Mutating a minibinder against a Streptomyces regulatory protein

The target is a regulatory protein from Streptomyces, or possibly one domain of it: MGVRTRHATADLRMRRCAAEFVRRVSARSRLPLDYSVDSLGVVDFIVDEMRGEGREPADAGRVLFELGAYTGEVLVRRVGAVWVEFDPEQRELFGRPVGVRTPDGRLWNPLGKVVRRFETGGRESVRALYREARGLPRPSPPRRPGPVRGR

The starting binder is: MNLRERFEEASRGVEDEEEKIRILNRALLRVLRILEERGEASNEAIRELFKEHLRLVEEVEEEARRNQ

Predicted structure:
């Protein structure tokens, strides 16, 4: 299997995952998940609510994966990123099987970002992840734009 | 303007429940952007914003039930 074939499969799977989650949230909670950059604030909010509710690990894991898929899809649509399957070294580094690559070649870990926010209570933000992926200034502290981090 | 004020202004004359929810959600996303641009998107500010959004959703849904 070539790299292009694996990434195309990940792209379809993660897009479908995000779309199914959007339909379920729209039906259940009336929250706006329209793939806009601003909707990443809704993702952070949902993670915080799940944390405050003390969700069972199995149920939380599924929803966190879906939130990560949605976050990555926003990067695909708004930053021009593509889904990639991580190779073994990248999987060890990121702790997740898939992530996104931006046009400048950098790798990003939306799945891990969502999980870390759930675990740490607000230090990690998917909106901040978007700003980093776009190269926009951070309030504090500054982050340096990085070289290509993966292969 | 706060979320309620934005919603009330944008939904003036609108009677359809689903259209009101769409208007409310657009206003929510705009307020989120404004808070971020001002550096005011603290966890507390975000939580209070979403409490107000939930309250407004409930008001829209209750009004729709009364008008059936």
């Amino acid at each position: 299997m070539g790299v292009r074939t694996r990434h195309a499969t990940a792209d379809l799977r993660m897009r479908r995952c995000a779309a199914e989650f959007v339909r379920r949230v729209s039906a259940r909670s009336r929250l706006p998940l329209d793939y806009s950059v601003d909707s990443l604030g809704v993702v952070d909010f949902i993670v915080d609510e799940m944390r405050g509710e003390g969700r069972e690990p199995a149920d939380a894991g599924r929803v966190l994966f879906e939130l990560g898929a949605y976050t990555g899809e926003v990067l695909v649509r708004r930053v021009g990123a593509v889904w990639v399957e991580f190779d073994p070294e990248q999987r060890e580094l990121f702790g997740r099987p898939v992530g996104v690559r931006t046009p400048d070649g950098r790798l990003w870990n939306p799945l891990g970002k969502v999980v870390r926010r759930f675990e740490t209570g607000g230090r990690e933000s998917v909106r901040a992840l978007y700003r980093e992926a776009r190269g926009l200034p951070r309030p504090s502290p500054p982050r340096r734009p990085g070289p290509v981090r993966g292969r | 303007m706060n979320l309620r004020e934005r919603f009330e202004e944008a939904s003036r004359g609108v009677e359809d429940e689903e259209e009101k929810i769409r208007i409310l959600n657009r206003a929510l996303l705009r307020v989120l952007r404004i808070l971020e641009e001002r550096g005011e998107a603290s966890n507390e500010a975000i939580r209070e914003l979403f409490k107000e959004h939930l309250r407004l959703v409930e008001e829209v849904e209750e009004e729709a039930r009364r008008n059936q």

Nothing here rests on measurement; all structures and effects are predicted.

Do aspartates in place of the binder's Ser42 and Asn43, with phenylalanine in place of His53, help or hurt? They are predicted to hurt. Phe53 rests against the target's Arg30 and Leu31, which histidine only grazed, and position 42 makes no lasting contact either way. Asp43, however, puts a negative charge near the target's Asp48, and that repulsion may explain the loss. The starting binder remains the working design.

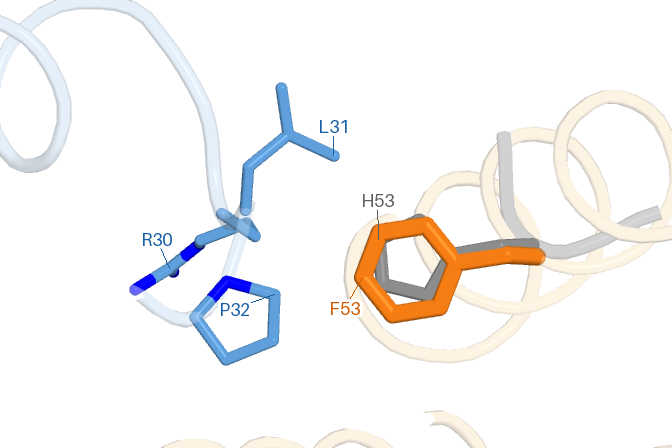
Phenylalanine (orange) in place of His53 (gray), with the target's Arg30, Leu31 and Pro32 (blue). Here and below, any dashes link polar atoms that lie close in one sampled model; the description keeps to bonds found in a majority of the models.

Do aspartate in place of Glu17, phenylalanine in place of Leu32 and lysine in place of Glu61 leave affinity intact? Predicted affinity actually rises sharply. On the binder's second helix, Leu32 hardly reached the target, whereas Phe32 lies against its Asp38, Gly41 and Arg127. Glycine leaves room for a broad ring, so this is a plausible source of the gain, though no mutation is tested alone. Positions 17 and 61 give up salt bridges to the target's Arg30, while binder Asn43 gains a hydrogen bond to target Arg117. All three mutations enter the working design.

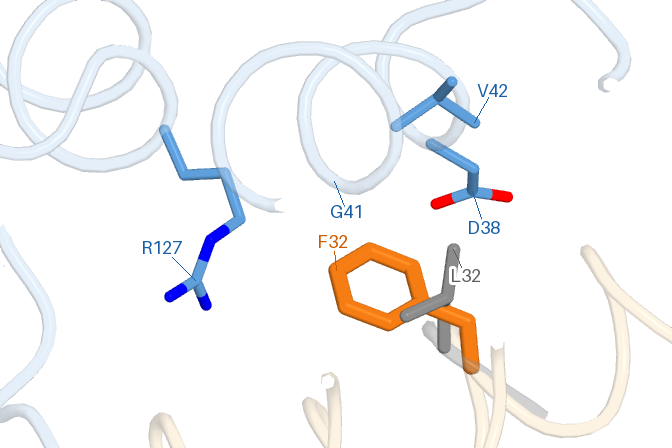
Phenylalanine in place of Leu32, with the target's Asp38, Gly41, Val42 and Arg127.

What happens to binding with glutamine in place of Asn25 and glutamate in place of the binder's own Arg30? It likely goes up. Gln25 keeps asparagine's hydrogen bond to the backbone of target Arg30 and its contact with target Pro32, while binder position 30 stays off the interface. Binder His53 gains a hydrogen bond to the same target backbone, but the contacts do not show which mutation matters. Both are carried forward.

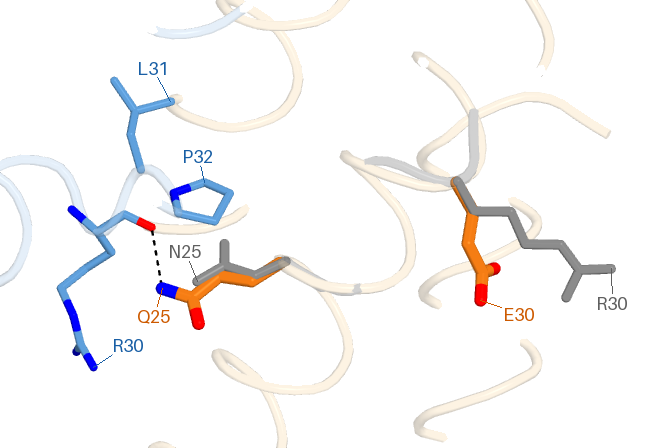
Glutamine in place of Asn25 and glutamate in place of binder Arg30, with the target's Arg30, Leu31 and Pro32.

Good or bad for binding: phenylalanine in place of His53, by itself? Good, by prediction. From the third helix, histidine hydrogen-bonded to the backbone of the target's Ser29 and Arg30 and touched Leu31. Phenylalanine forfeits those bonds but covers the target's Arg30, Leu31 and Pro32, suggesting that this loop rewards nonpolar contact more. Phe53 joins the working design, and the first variant's loss now seems more likely due to its aspartates.

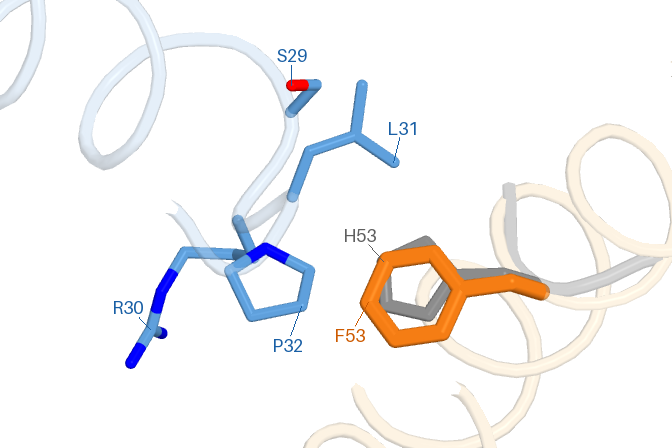
Phenylalanine in place of His53, with the target's Ser29, Arg30, Leu31 and Pro32.

If phenylalanines were put in place of Leu29 and Ile46, would binding suffer? Yes, it is expected to. Phe29 keeps leucine's contacts with the target's Pro32 and Asp38 and adds Ser39 and Val42. Phe46 loses isoleucine's faint contacts with target Gly41, Phe45 and Arg127, and the salt bridge from binder Lys51 to target Glu49 disappears. Either ring could be responsible, and neither is kept.

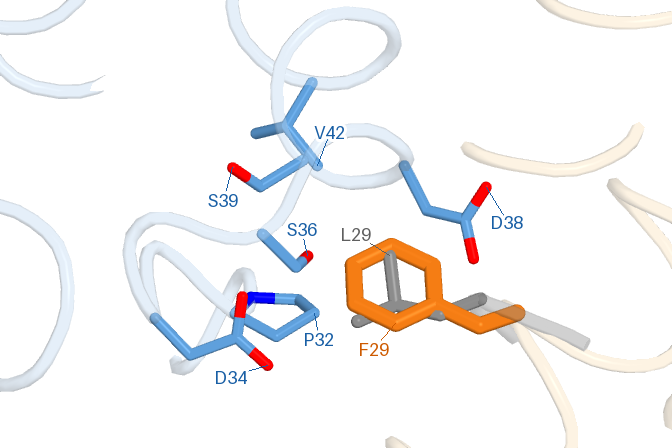
Phenylalanine in place of Leu29, with target residues including Pro32, Asp38, Ser39 and Val42.

Do leucine in place of Arg33 and glutamate in place of Arg47 help or hurt? They hurt badly in the prediction, which finds no reliable placement for the binder. Arg33 lay against the target's Asp38, and Arg47 formed a salt bridge with its Glu49. The variant removes positive charge beside both acids and probably sets Glu47 against a like charge. The arginines stay.

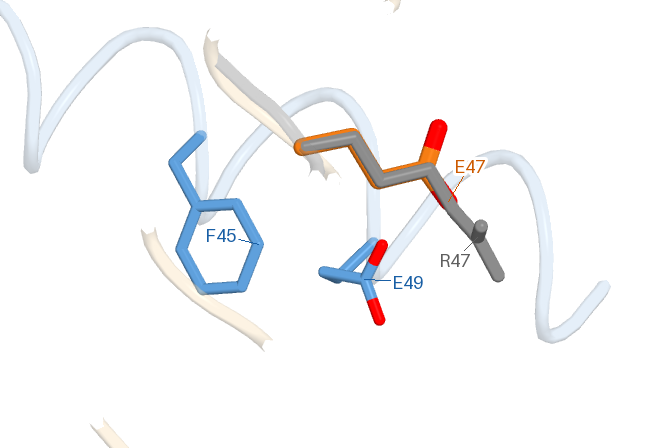
Glutamate in place of Arg47, overlaid on the earlier design's pose, with the target's Phe45 and Glu49.

Does asparagine in place of Phe53 leave affinity intact? No, predicted affinity drops steeply, and the binder's position becomes uncertain. A small polar amide presumably cannot cover the target's Arg30, Leu31 and Pro32 as the ring does. As the only mutation, it marks position 53 as crucial, and Phe53 is retained.

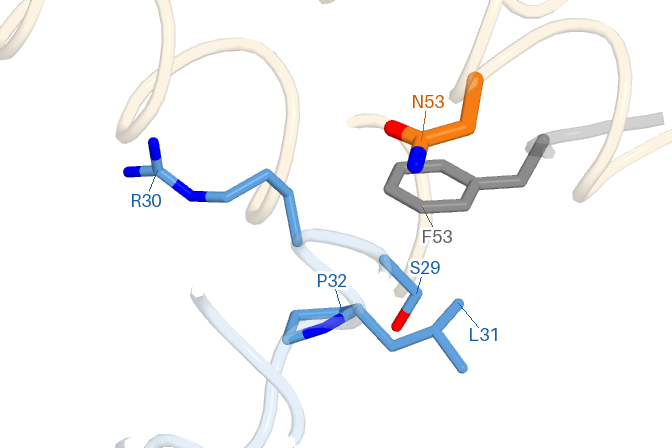
Asparagine in place of Phe53, with the target's Ser29, Arg30, Leu31 and Pro32.

What happens to binding with leucine in place of Phe32, aspartate in place of Asn43 and leucine in place of Val57? It likely goes down. Leu32 keeps contact with the target's Gly41 but loses Asp38 and Arg127. Asp43 trades hydrogen bonds with target Arg117 and the Gly122 backbone for a salt bridge to Arg117, and again sits near the like-charged Asp48. Leu57 meets target Arg30 as valine did. The binder's salt bridges to target Glu49 also vanish, so several causes are possible. The variant is set aside.

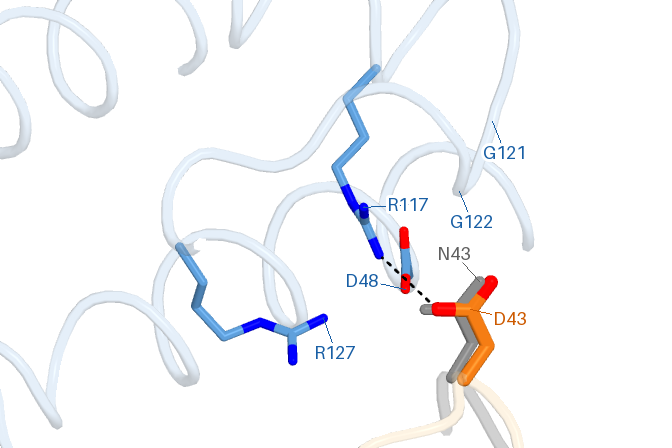
Aspartate in place of Asn43, with target residues including Asp48, Arg117 and Gly122.

Good or bad for binding: arginine in place of Glu36, lysine in place of Ile46 and leucine in place of Phe53? Very bad, according to the prediction, with no dependable bound arrangement. Glu36 formed a salt bridge with the target's Arg127, and Ile46 lay close to that residue, so both new positive charges may be repelled. Leu53 also offers the target loop less surface. The causes cannot be separated, and the working design stands.

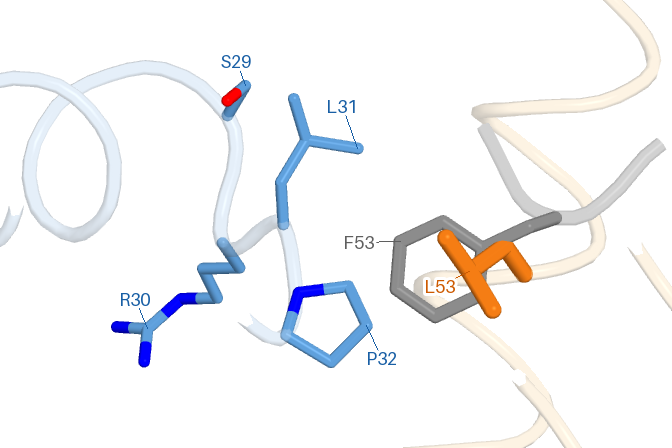
Leucine in place of Phe53, with the target's Ser29, Arg30, Leu31 and Pro32.

If isoleucine were put in place of Leu29, would binding suffer? Yes, modelled binding weakens. Both side chains touch the target's Pro32 and Asp38, and binder Arg33 merely shifts from lying against Asp38 to forming a salt bridge with it. The contacts do not explain the loss, though isoleucine's branch near the backbone may suit this helix less well. Leu29 stays.

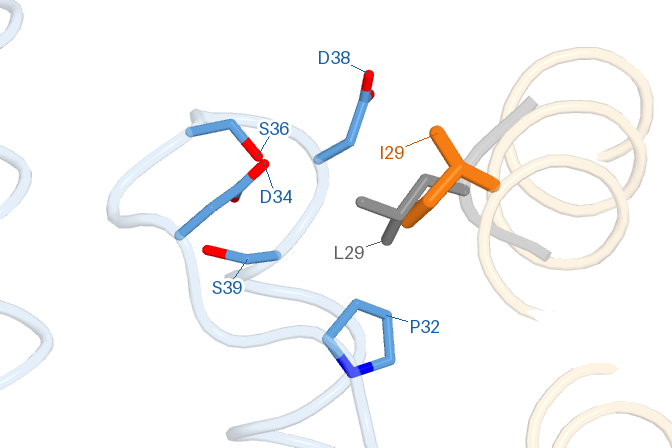
Isoleucine in place of Leu29, with target residues including Pro32 and Asp38.

Do methionine in place of Ile46, arginine in place of Phe53 and methionine in place of Leu54 help or hurt? They are computed to hurt greatly, leaving no trustworthy complex. Arg53 would bring positive charge to the target's Arg30 and nonpolar Leu31 and Pro32, making it the leading suspect. The methionines may contribute, since Leu54 nestled against target Leu31 and Phe45, and Ile46 brushed Phe45. None is adopted.

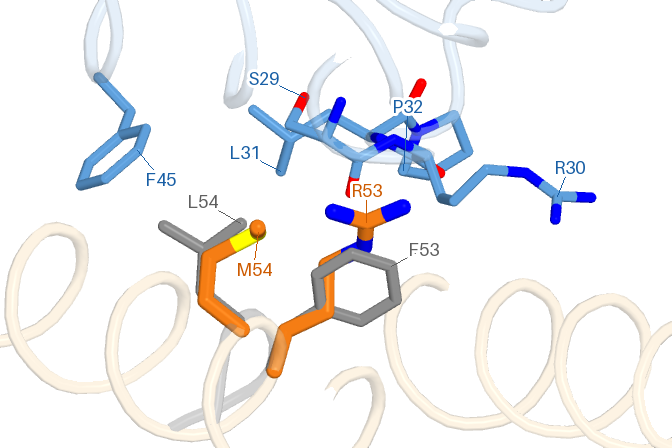
Arginine in place of Phe53 and methionine in place of Leu54, overlaid on the earlier design's pose, with the target's Ser29 through Pro32 and Phe45.

Does glutamine in place of Glu18 leave affinity intact? Yes, predicted affinity is about the same. The salt bridge from the second helix to the target's Arg30 becomes a hydrogen bond, so a neutral polar partner seems sufficient here. With nothing gained, Glu18 remains.

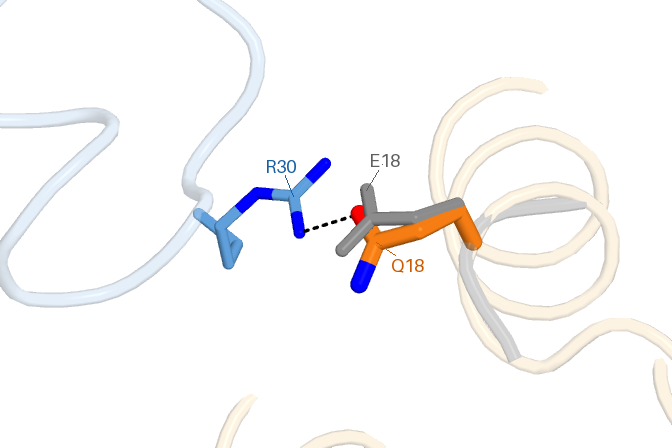
Glutamine in place of Glu18, with the target's Arg30.

What happens to binding with aspartate in place of Glu36? It likely stays put. The shorter acid no longer lies along the target's Arg127, but keeps that salt bridge and adds one to Arg131. Negative charge appears to matter more than length, and the working design keeps Glu36.

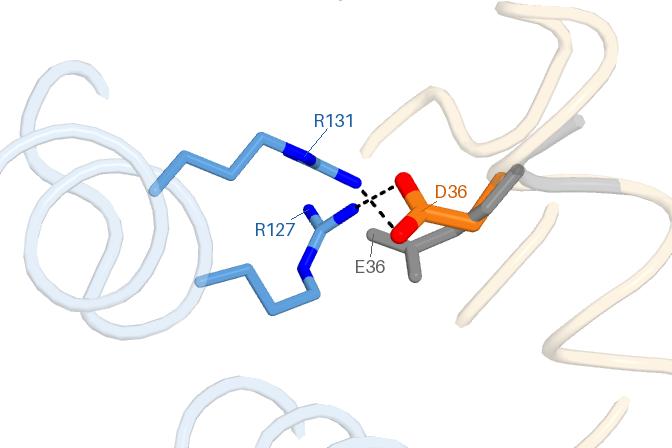
Aspartate in place of Glu36, with the target's Arg127 and Arg131.

Good or bad for binding: lysine in place of Arg47 and histidine in place of Phe53? The prediction is very bad. Lys47 keeps the charge but only skims the target's Phe45 and Glu49, losing the salt bridge. His53 regains a hydrogen bond to the backbone of target Arg30 but gives up Pro32. Histidine has already compared poorly here, and the lost bridge probably deepens the drop. Both mutations are discarded.

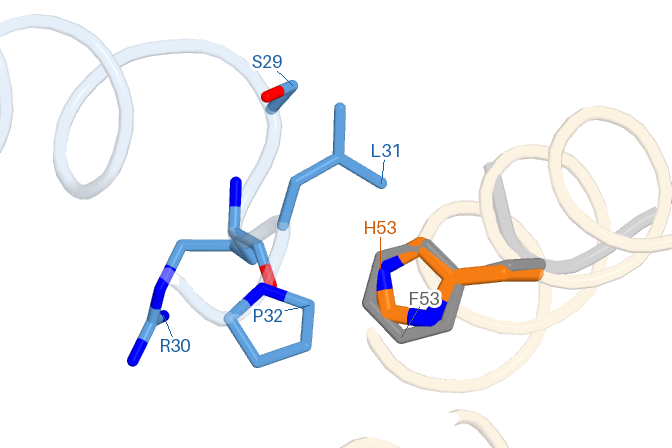
Histidine in place of Phe53, with the target's Ser29, Arg30, Leu31 and Pro32.

If isoleucine were put in place of Arg47, leucine in place of Phe50 and valine in place of Leu54, would binding suffer? Yes, it is expected to suffer severely. All three still touch the target's Phe45, but position 47 loses its salt bridge to target Glu49, position 50 loses target Gly41 and position 54 loses target Leu31. Binder Phe32 also parts from target Gly41 and Arg127. The smaller side chains seem to loosen the interface together, so the originals stay.

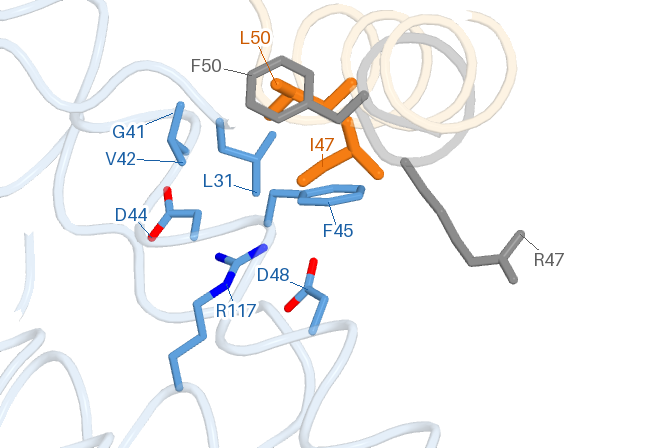
Leucine in place of Phe50 and isoleucine in place of Arg47, with target residues including Gly41, Val42 and Phe45.

Do lysine in place of Leu29 and methionine in place of Val57 help or hurt? They hurt predicted binding substantially. Lys29 still touches the target's Pro32 and gains a salt bridge to Asp34, but loses Asp38. Met57 meets target Arg30 much as valine did. A charge may be a poor substitute for leucine's nonpolar surface, although methionine could share the blame. The working design is unchanged.

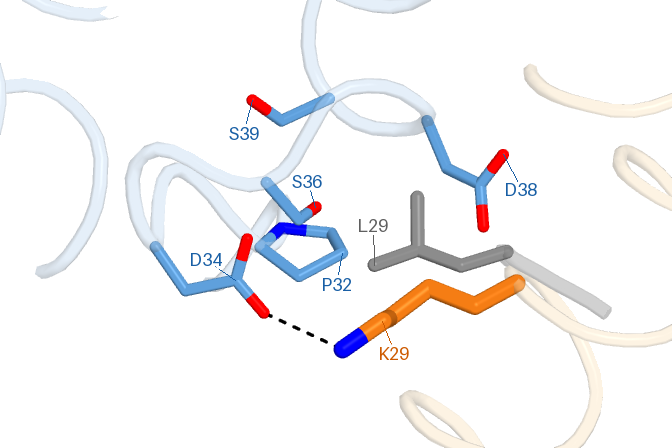
Lysine in place of Leu29, with target residues including Pro32, Asp34 and Asp38.

Do proline in place of Leu29 and tryptophan in place of Phe53 leave affinity intact? No, computed affinity falls heavily, with no convincing binding position. Both original residues touched the target's Pro32. Proline probably distorts the second helix, and tryptophan may be too bulky for the loop, but either could account for the result. Neither is carried forward.

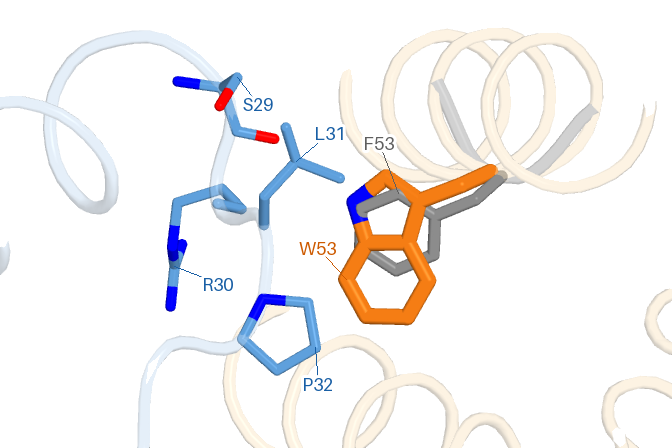
Tryptophan in place of Phe53, overlaid on the earlier design's pose, with the target's Ser29, Arg30, Leu31 and Pro32.

What happens to binding with phenylalanine in place of Leu29, by itself? It likely stays about the same. The ring again adds the target's Ser39 and Val42 to leucine's contacts, without evident benefit. This points to Phe46 as the likely liability when the two were paired. Leu29 is kept.

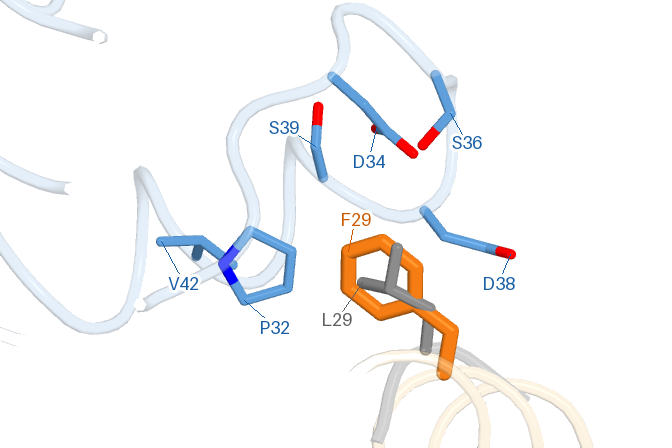
Phenylalanine in place of Leu29, with target residues including Pro32, Asp38, Ser39 and Val42.

The best design overall is the fourth variant, with Asp17, Gln25, Glu30, Phe32, Phe53 and Lys61, and it is predicted to bind far better than the start: MNLRERFEEASRGVEDDEEKIRILQRALLEVFRILEERGEASNEAIRELFKEFLRLVEEVKEEARRNQ

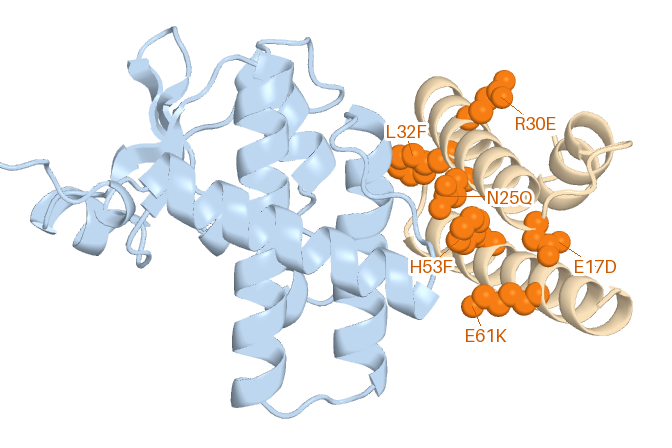
The final complex, with the target pale blue, the binder pale orange and side chains that differ from the start as orange spheres.

The predictions favor a nonpolar center on the binder's second and third helices. The clearest preference is phenylalanine at 53, covering the target's Arg30, Leu31 and Pro32. Grouped mutations also support Phe32 over target Gly41, and Phe50 and Leu54 against target Phe45. Position 29 accepts leucine or phenylalanine, with isoleucine faring worse.

Around that center, the predictions favor either acid at 36 facing target Arg127, arginine at 47 facing target Glu49, and neutral asparagine at 43 near target Arg117 and Asp48. Glutamate or glutamine serves at 18, and Gln25 bonds to the target loop's backbone. They discourage polar replacements at 53 and, less certainly, like charges facing each other, smaller residues at 32, 50 and 54, phenylalanine at 46, and lysine or proline at 29.